Scientist: The target is the molybdopterin synthase sulfur carrier subunit from an unclassified Salinivibrio: MIEIRFFGLLRERIGESVISLEVPTPLPVSELIKHLIEQNTAFLWLNDLDVISAVNHTIVESDFSINKNDEVAFFPPVTGG

The starting antibody Fv is: VH: QVQLVQSGAEVKKPGSSVKVSCKASGGSVFDQIISWVRQAPGQGLEWMGWIIAEYGLENYAQKFQGRVIITADESSNTAYMELNSLKSEDTAVYYCAKMLTGTTSSPRSTYGYALDIWGQGTMVTVSS VL: DIVLTQTPLSLPVSLGDQASISCRSSQSLLSADGNDYLHWYLQKPGQSPKLLIYKASNRFSGVPDRFSGSGSGTDFTLKISRVEAEDLGVYFCSQLNIYRPGTFGAGTKLELK

With each chain numbered sequentially, how does it sit?

Colleague: Mostly on loops. VH Trp50, Tyr55 and Leu57, with VL Ile98 and Tyr99, cover a hydrophobic patch around the target's Ile52, Ile59 and Phe75. VH Gln32 and Ile33 meet its C-terminal tail, and VH Arg108 forms a salt bridge with its Asp50. All structures and outcomes here are model predictions, plausible but unverified by experiment.

Scientist: If VL S31L were the only difference, would binding stay the same?

Colleague: No, it is predicted to increase. In CDR-L1, serine has no steady contact, while leucine just reaches the target's Glu61. VH also gains contacts, including with the tail, so the benefit may be indirect. This becomes the parent sequence.

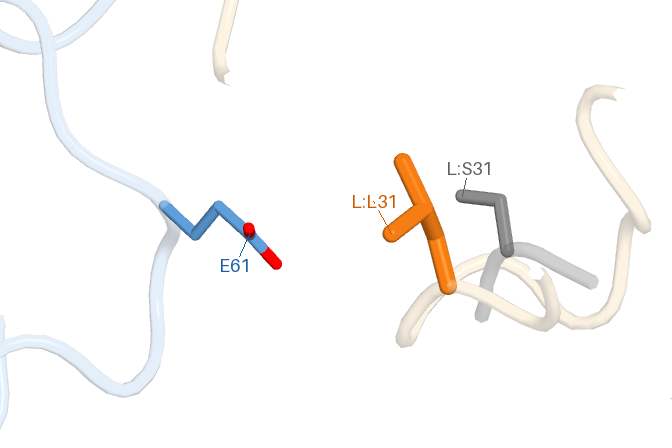
VL S31L beside Glu61, with the old side chain gray, the new one orange and target residues blue. Throughout, dashed lines are the polar contacts of just the one model drawn; the text follows the consensus of the predictions, so the two can differ.

Scientist: Would a variant with VH D31N and VL A56V outcompete that parent?

Colleague: Plausibly yes, in the model, and both carry forward. VH Asn31 keeps aspartate's contacts with the target's Gly80 and Gly81, while VL 56 makes no steady contact either way. Removing a negative charge near the target's terminal carboxylate may help, but neither replacement is isolated.

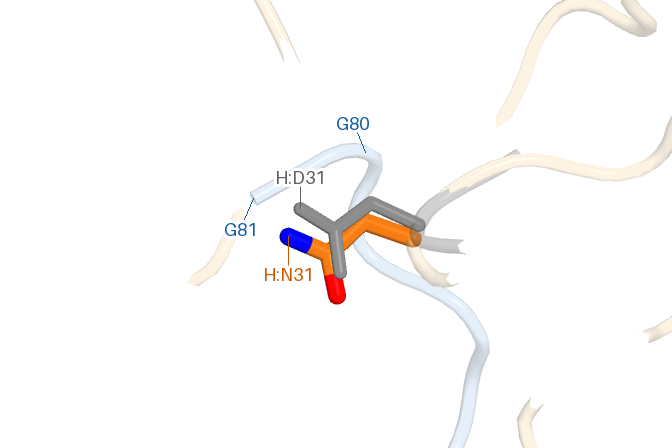
VH D31N beside Gly80 and Gly81.

Scientist: Is binding better after VH W50L and R108I, or not?

Colleague: Not better; the prediction is about unchanged, so the parent stays. Leucine loses tryptophan's contact with the target's Ile59, and isoleucine gives up arginine's hold on Asn47 and Leu49. VH Tyr55 newly reaches the target's Ile52, perhaps compensating.

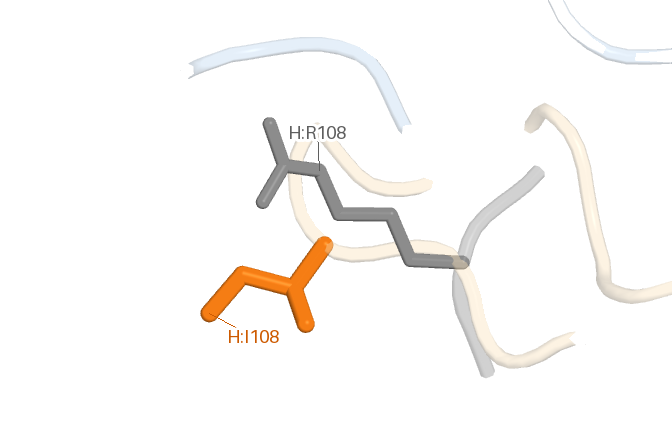
VH R108I, with the old binder laid onto the new pose and no target residue close enough to draw.

Scientist: With VH T101V and VL I98K, would binding hold?

Colleague: No, it is predicted to fall sharply, with no reliable pose. In the parent, VH Thr101 hydrogen-bonds to the target's Val78 backbone, and VL Ile98 rests on Ile52 and Ile59. Valine lacks the hydroxyl, and lysine brings charge to a greasy patch; either could be responsible.

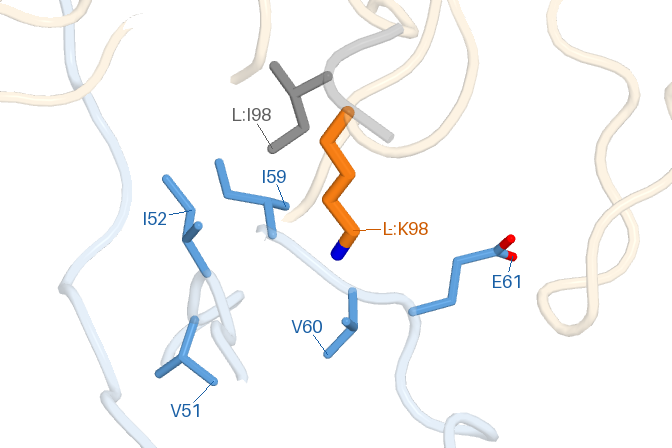
VL I98K laid onto the earlier pose, near Ile52 and Ile59.

Scientist: Would VH L57N with Y111R outcompete the parent?

Colleague: No, it is expected to lose badly, and the model cannot place it confidently. The parent's Leu57 covers the target's Ile59 and Phe75, and its Tyr111 lies against Pro77 and Val78. Both replacements put more polar groups against nonpolar surface.

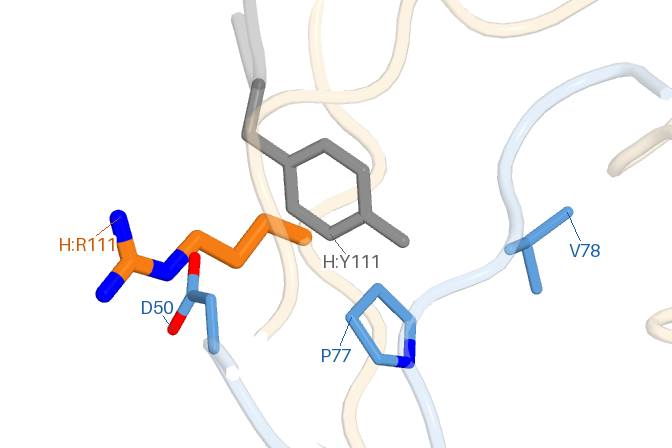
VH Y111R laid onto the earlier pose, near Asp50, Pro77 and Val78.

Scientist: Does VH T104N improve binding?

Colleague: No, predicted binding is about the same, and the parent stays. Both residues only graze the target's tail, so this CDR-H3 position seems peripheral.

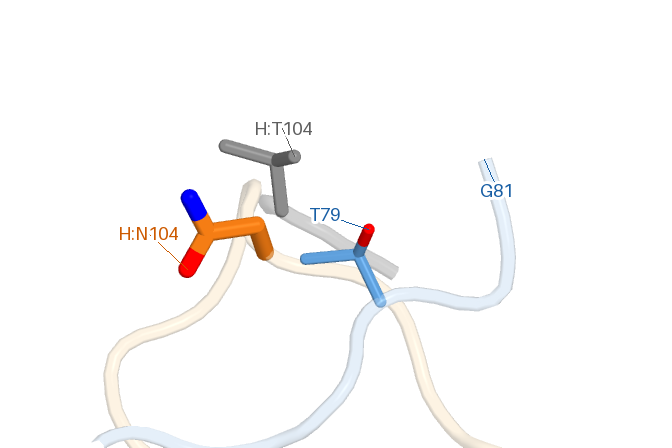
VH T104N near Thr79 and Gly81.

Scientist: If this round changes VH N31Y and Y55M, does binding stay level?

Colleague: No, the model predicts a large drop. Position 31 loses its backbone hydrogen bond to the target's Gly80. Methionine still touches the hydrophobic patch but lacks Tyr55's hydrogen bond to the target's Pro76 backbone. Greasy contact alone may not replace those bonds.

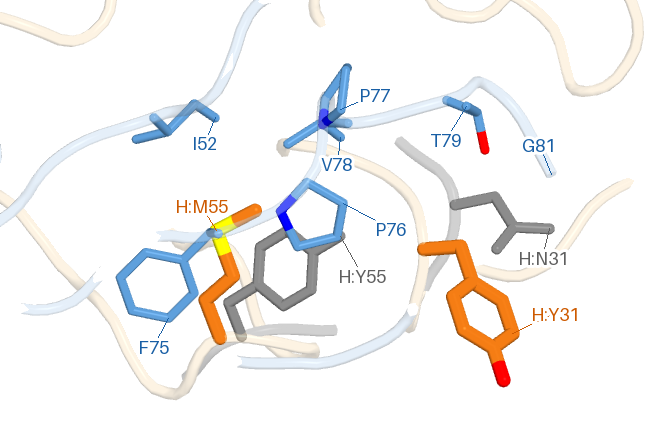
VH Y55M and N31Y, with Ile52, Phe75 and the tail running to Gly81.

Scientist: Could VH L57G with R108L beat the parent?

Colleague: No, it is predicted to trail far behind, without a dependable pose. Glycine leaves no side chain for the target's Ile59 and Phe75. Since a hydrophobic residue at 108 is tolerated alongside W50L, I suspect the loss of Leu57.

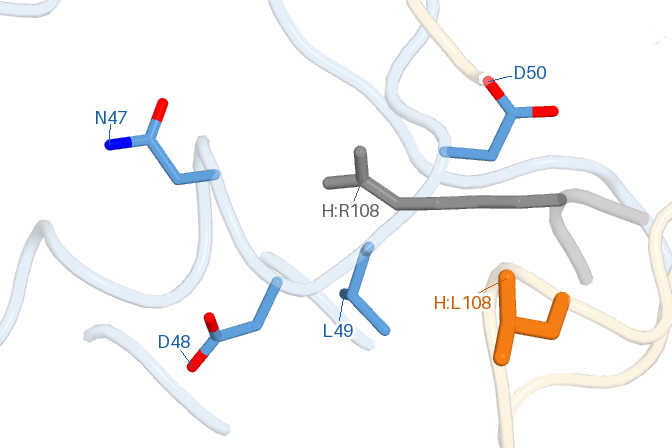
VH R108L near Asn47, Asp48, Leu49 and Asp50.

Scientist: Is binding better after VH P107R?

Colleague: It is predicted to be about unchanged, so proline stays. Proline skims the target's Leu49 and Pro77, and arginine only brushes Asp50, forming no salt bridge.

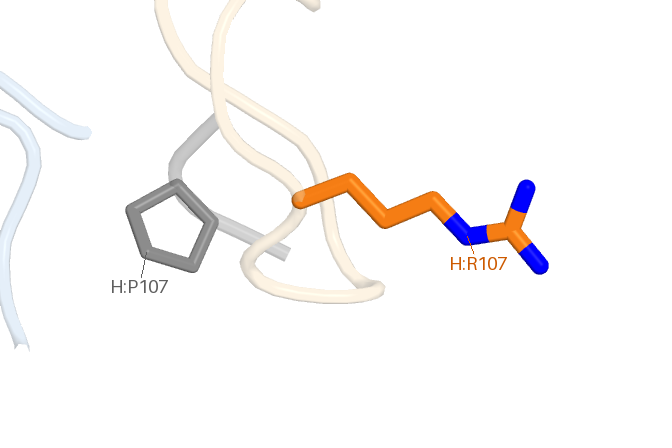
VH P107R, with the old binder laid onto the new pose and no target residue close enough to draw.

Scientist: Would VH N31D and VL I98W leave binding as it is?

Colleague: No, predicted binding falls steeply, and no convincing pose emerges. Earlier designs accommodate VH Asp31, which points toward the tryptophan. It may be too bulky for isoleucine's place against the target's Ile52 and Ile59.

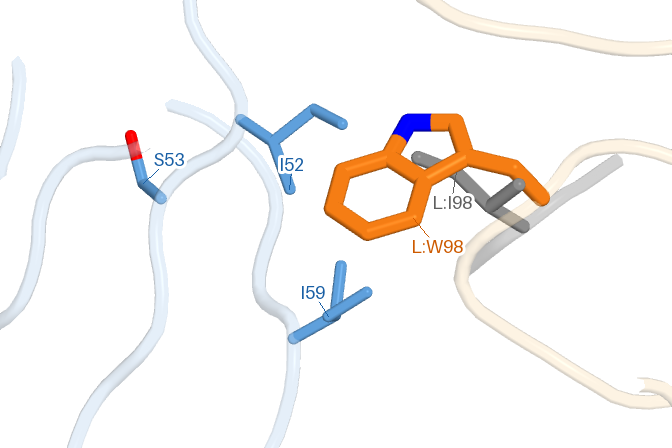
VL I98W laid onto the earlier pose, near Ile52, Ser53 and Ile59.

Scientist: Would VH T103S with R108K outcompete the parent?

Colleague: Plausibly not; the model has them evenly matched, and the parent stays. Serine drops a faint contact with the target's Thr79, and lysine preserves arginine's hydrogen bond to the Asn47 backbone.

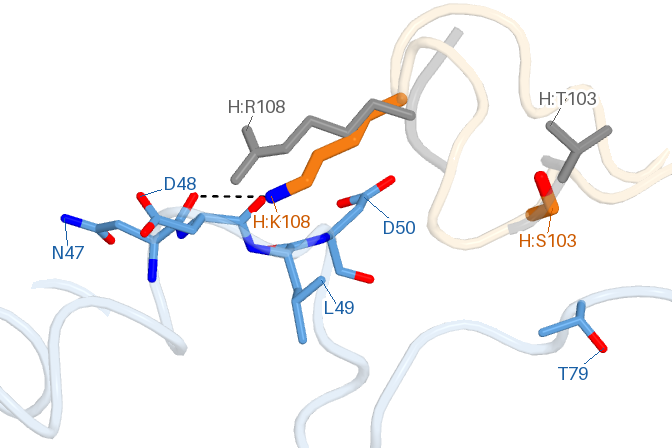
VH R108K and T103S, with Asn47 to Asp50 and Thr79.

Scientist: Is binding better after VH L57I and P107R, or not?

Colleague: Not. It is predicted to be much worse. Isoleucine still meets the target's Ile59 and Phe75, and Arg107 gains a salt bridge with Asp48, but contacts with Glu61, Asp63 and Gly81 are lost elsewhere. P107R alone is neutral, so isoleucine's different branching is the likelier cause.

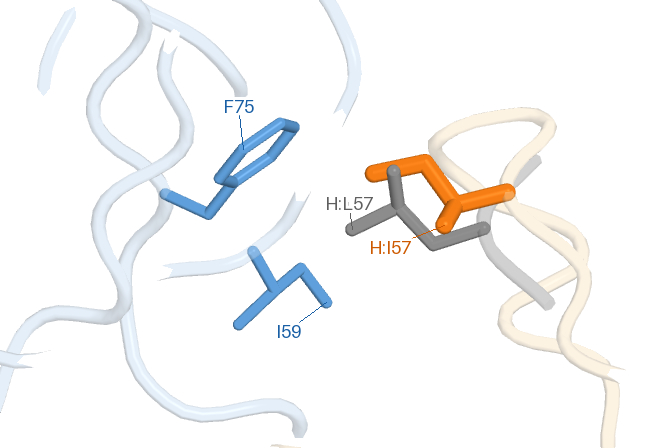
VH L57I against Ile59 and Phe75.

Scientist: If VH Y111S and VL R100Y were the only differences, would binding stay the same?

Colleague: No, it is predicted to increase, and both join the parent sequence. VH Ser111 gives up tyrosine's contacts with the target's Pro77 and Val78. VL Tyr100 trades arginine's salt bridge with Glu61 for a hydrogen bond plus packing. That may suit the glutamate better, though the two effects cannot be separated.

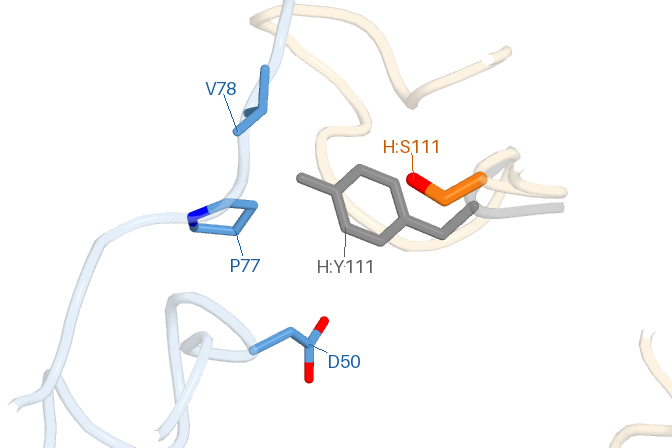
VH Y111S near Asp50, Pro77 and Val78.

Scientist: Would VH Q32N with S111G outcompete this parent?

Colleague: Yes, the model expects so, and both are kept. Where glutamine only skims the target's tail, the shorter asparagine lies against Gly80 and hydrogen-bonds to the Gly81 backbone. VH Ser28 also gains a backbone bond to Gly81. Position 111 has no steady contact either way, though glycine could affect the loop's shape.

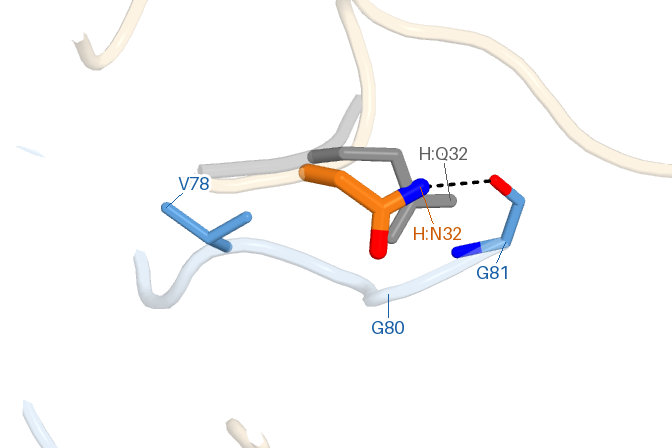
VH Q32N beside Val78, Gly80 and Gly81.

Scientist: Does binding improve with VH N32D and VL A32V?

Colleague: No, the prediction is far worse, with no trustworthy pose. Aspartate cannot donate a side-chain hydrogen bond and may repel the target's C-terminus. Valine may crowd the spot where VL Ala32 nestles against the target's Glu61 and Asp63.

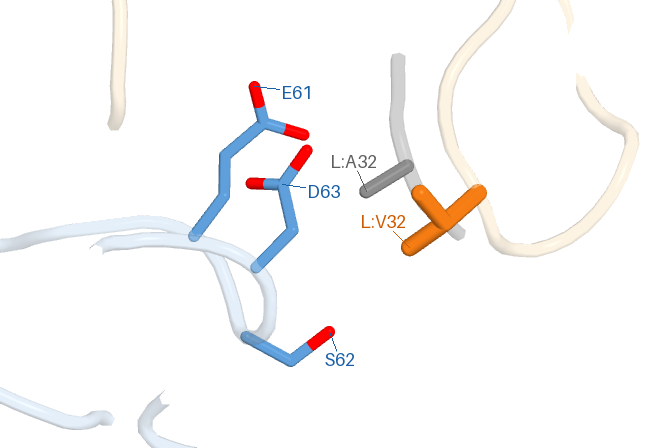
VL A32V laid onto the earlier pose, near Glu61, Ser62 and Asp63.

Scientist: Would binding be unchanged by VH L57I and VL Y99H?

Colleague: No, a large decrease is predicted. Both keep their target neighbors, and histidine even adds a hydrogen bond to the Val60 backbone, while VH Thr101 loses its bond to Val78. The contacts explain little, but L57I now appears in two poor variants.

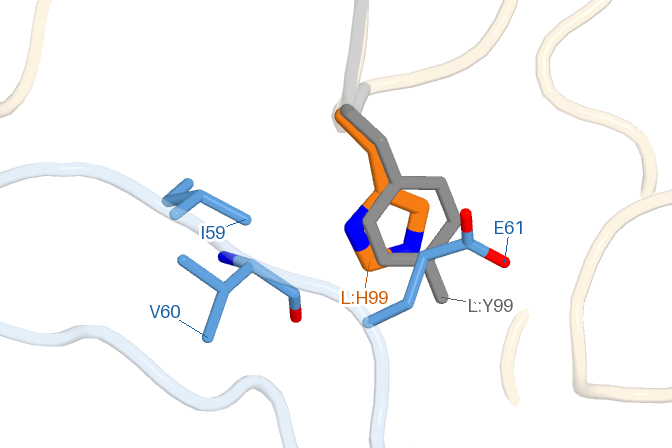
VL Y99H along Ile59, Val60 and Glu61.

Scientist: Would VH G27W with VL Y99V outcompete the parent?

Colleague: No, it is predicted to lose heavily. Tryptophan loses glycine's light touch on the target's Gly81, while valine still meets Ile59 through Glu61. The pose shifts, and VH Asn32 loses its bond to Gly81. Either size change could be behind that.

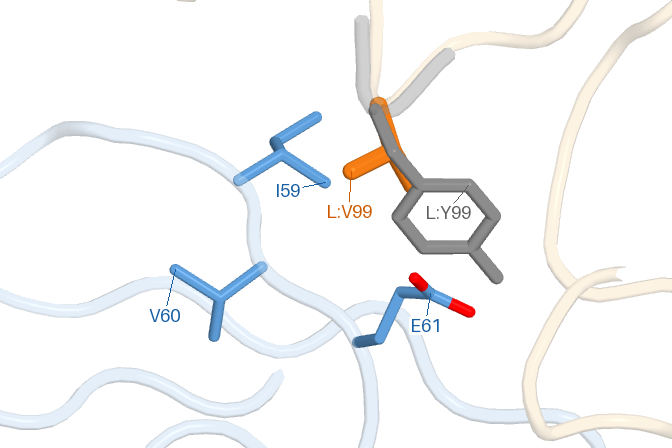
VL Y99V along Ile59, Val60 and Glu61.

Scientist: Which design is best overall?

Colleague: The one carrying VH D31N, Q32N and Y111G with VL S31L, A56V and R100Y. It is predicted to bind far better than the start, with a confidently modelled interface: VH: QVQLVQSGAEVKKPGSSVKVSCKASGGSVFNNIISWVRQAPGQGLEWMGWIIAEYGLENYAQKFQGRVIITADESSNTAYMELNSLKSEDTAVYYCAKMLTGTTSSPRSTGGYALDIWGQGTMVTVSS VL: DIVLTQTPLSLPVSLGDQASISCRSSQSLLLADGNDYLHWYLQKPGQSPKLLIYKVSNRFSGVPDRFSGSGSGTDFTLKISRVEAEDLGVYFCSQLNIYYPGTFGAGTKLELK

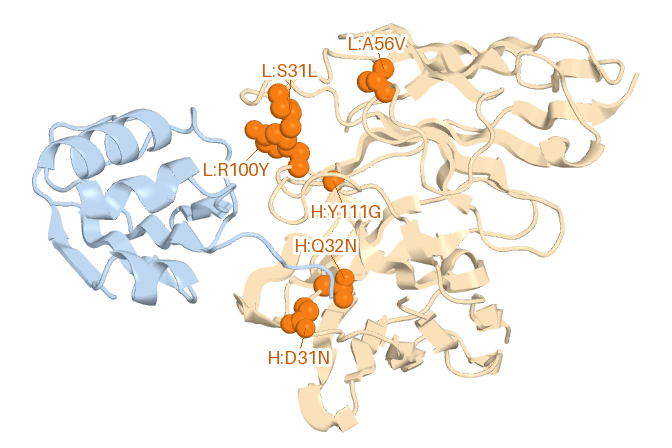
The final complex, target pale blue and binder pale orange, with side chains that differ from the start as orange spheres.

Scientist: What does this target want from a binder?

Colleague: The predictions favor three features, though paired replacements leave individual credit uncertain. First, well-fitted hydrophobic cover for its Ile52, Ile59 and Phe75, from VH Leu57 and Tyr55 and VL Ile98 and Tyr99. Second, neutral hydrogen-bonding partners for its tail backbone, from VH Asn31, Asn32, Tyr55 and Thr101. Third, close packing around its Glu61, from VL Leu31, a small Ala32 and a hydrogen-bonding Tyr100.

VH 103, 104, 107, 108 and 111 look more tolerant. The predictions argue against charge or reshaped side chains at VH 57 and VL 98, against acidic residues beside the target's C-terminus, and against assuming that an extra salt bridge makes a better design.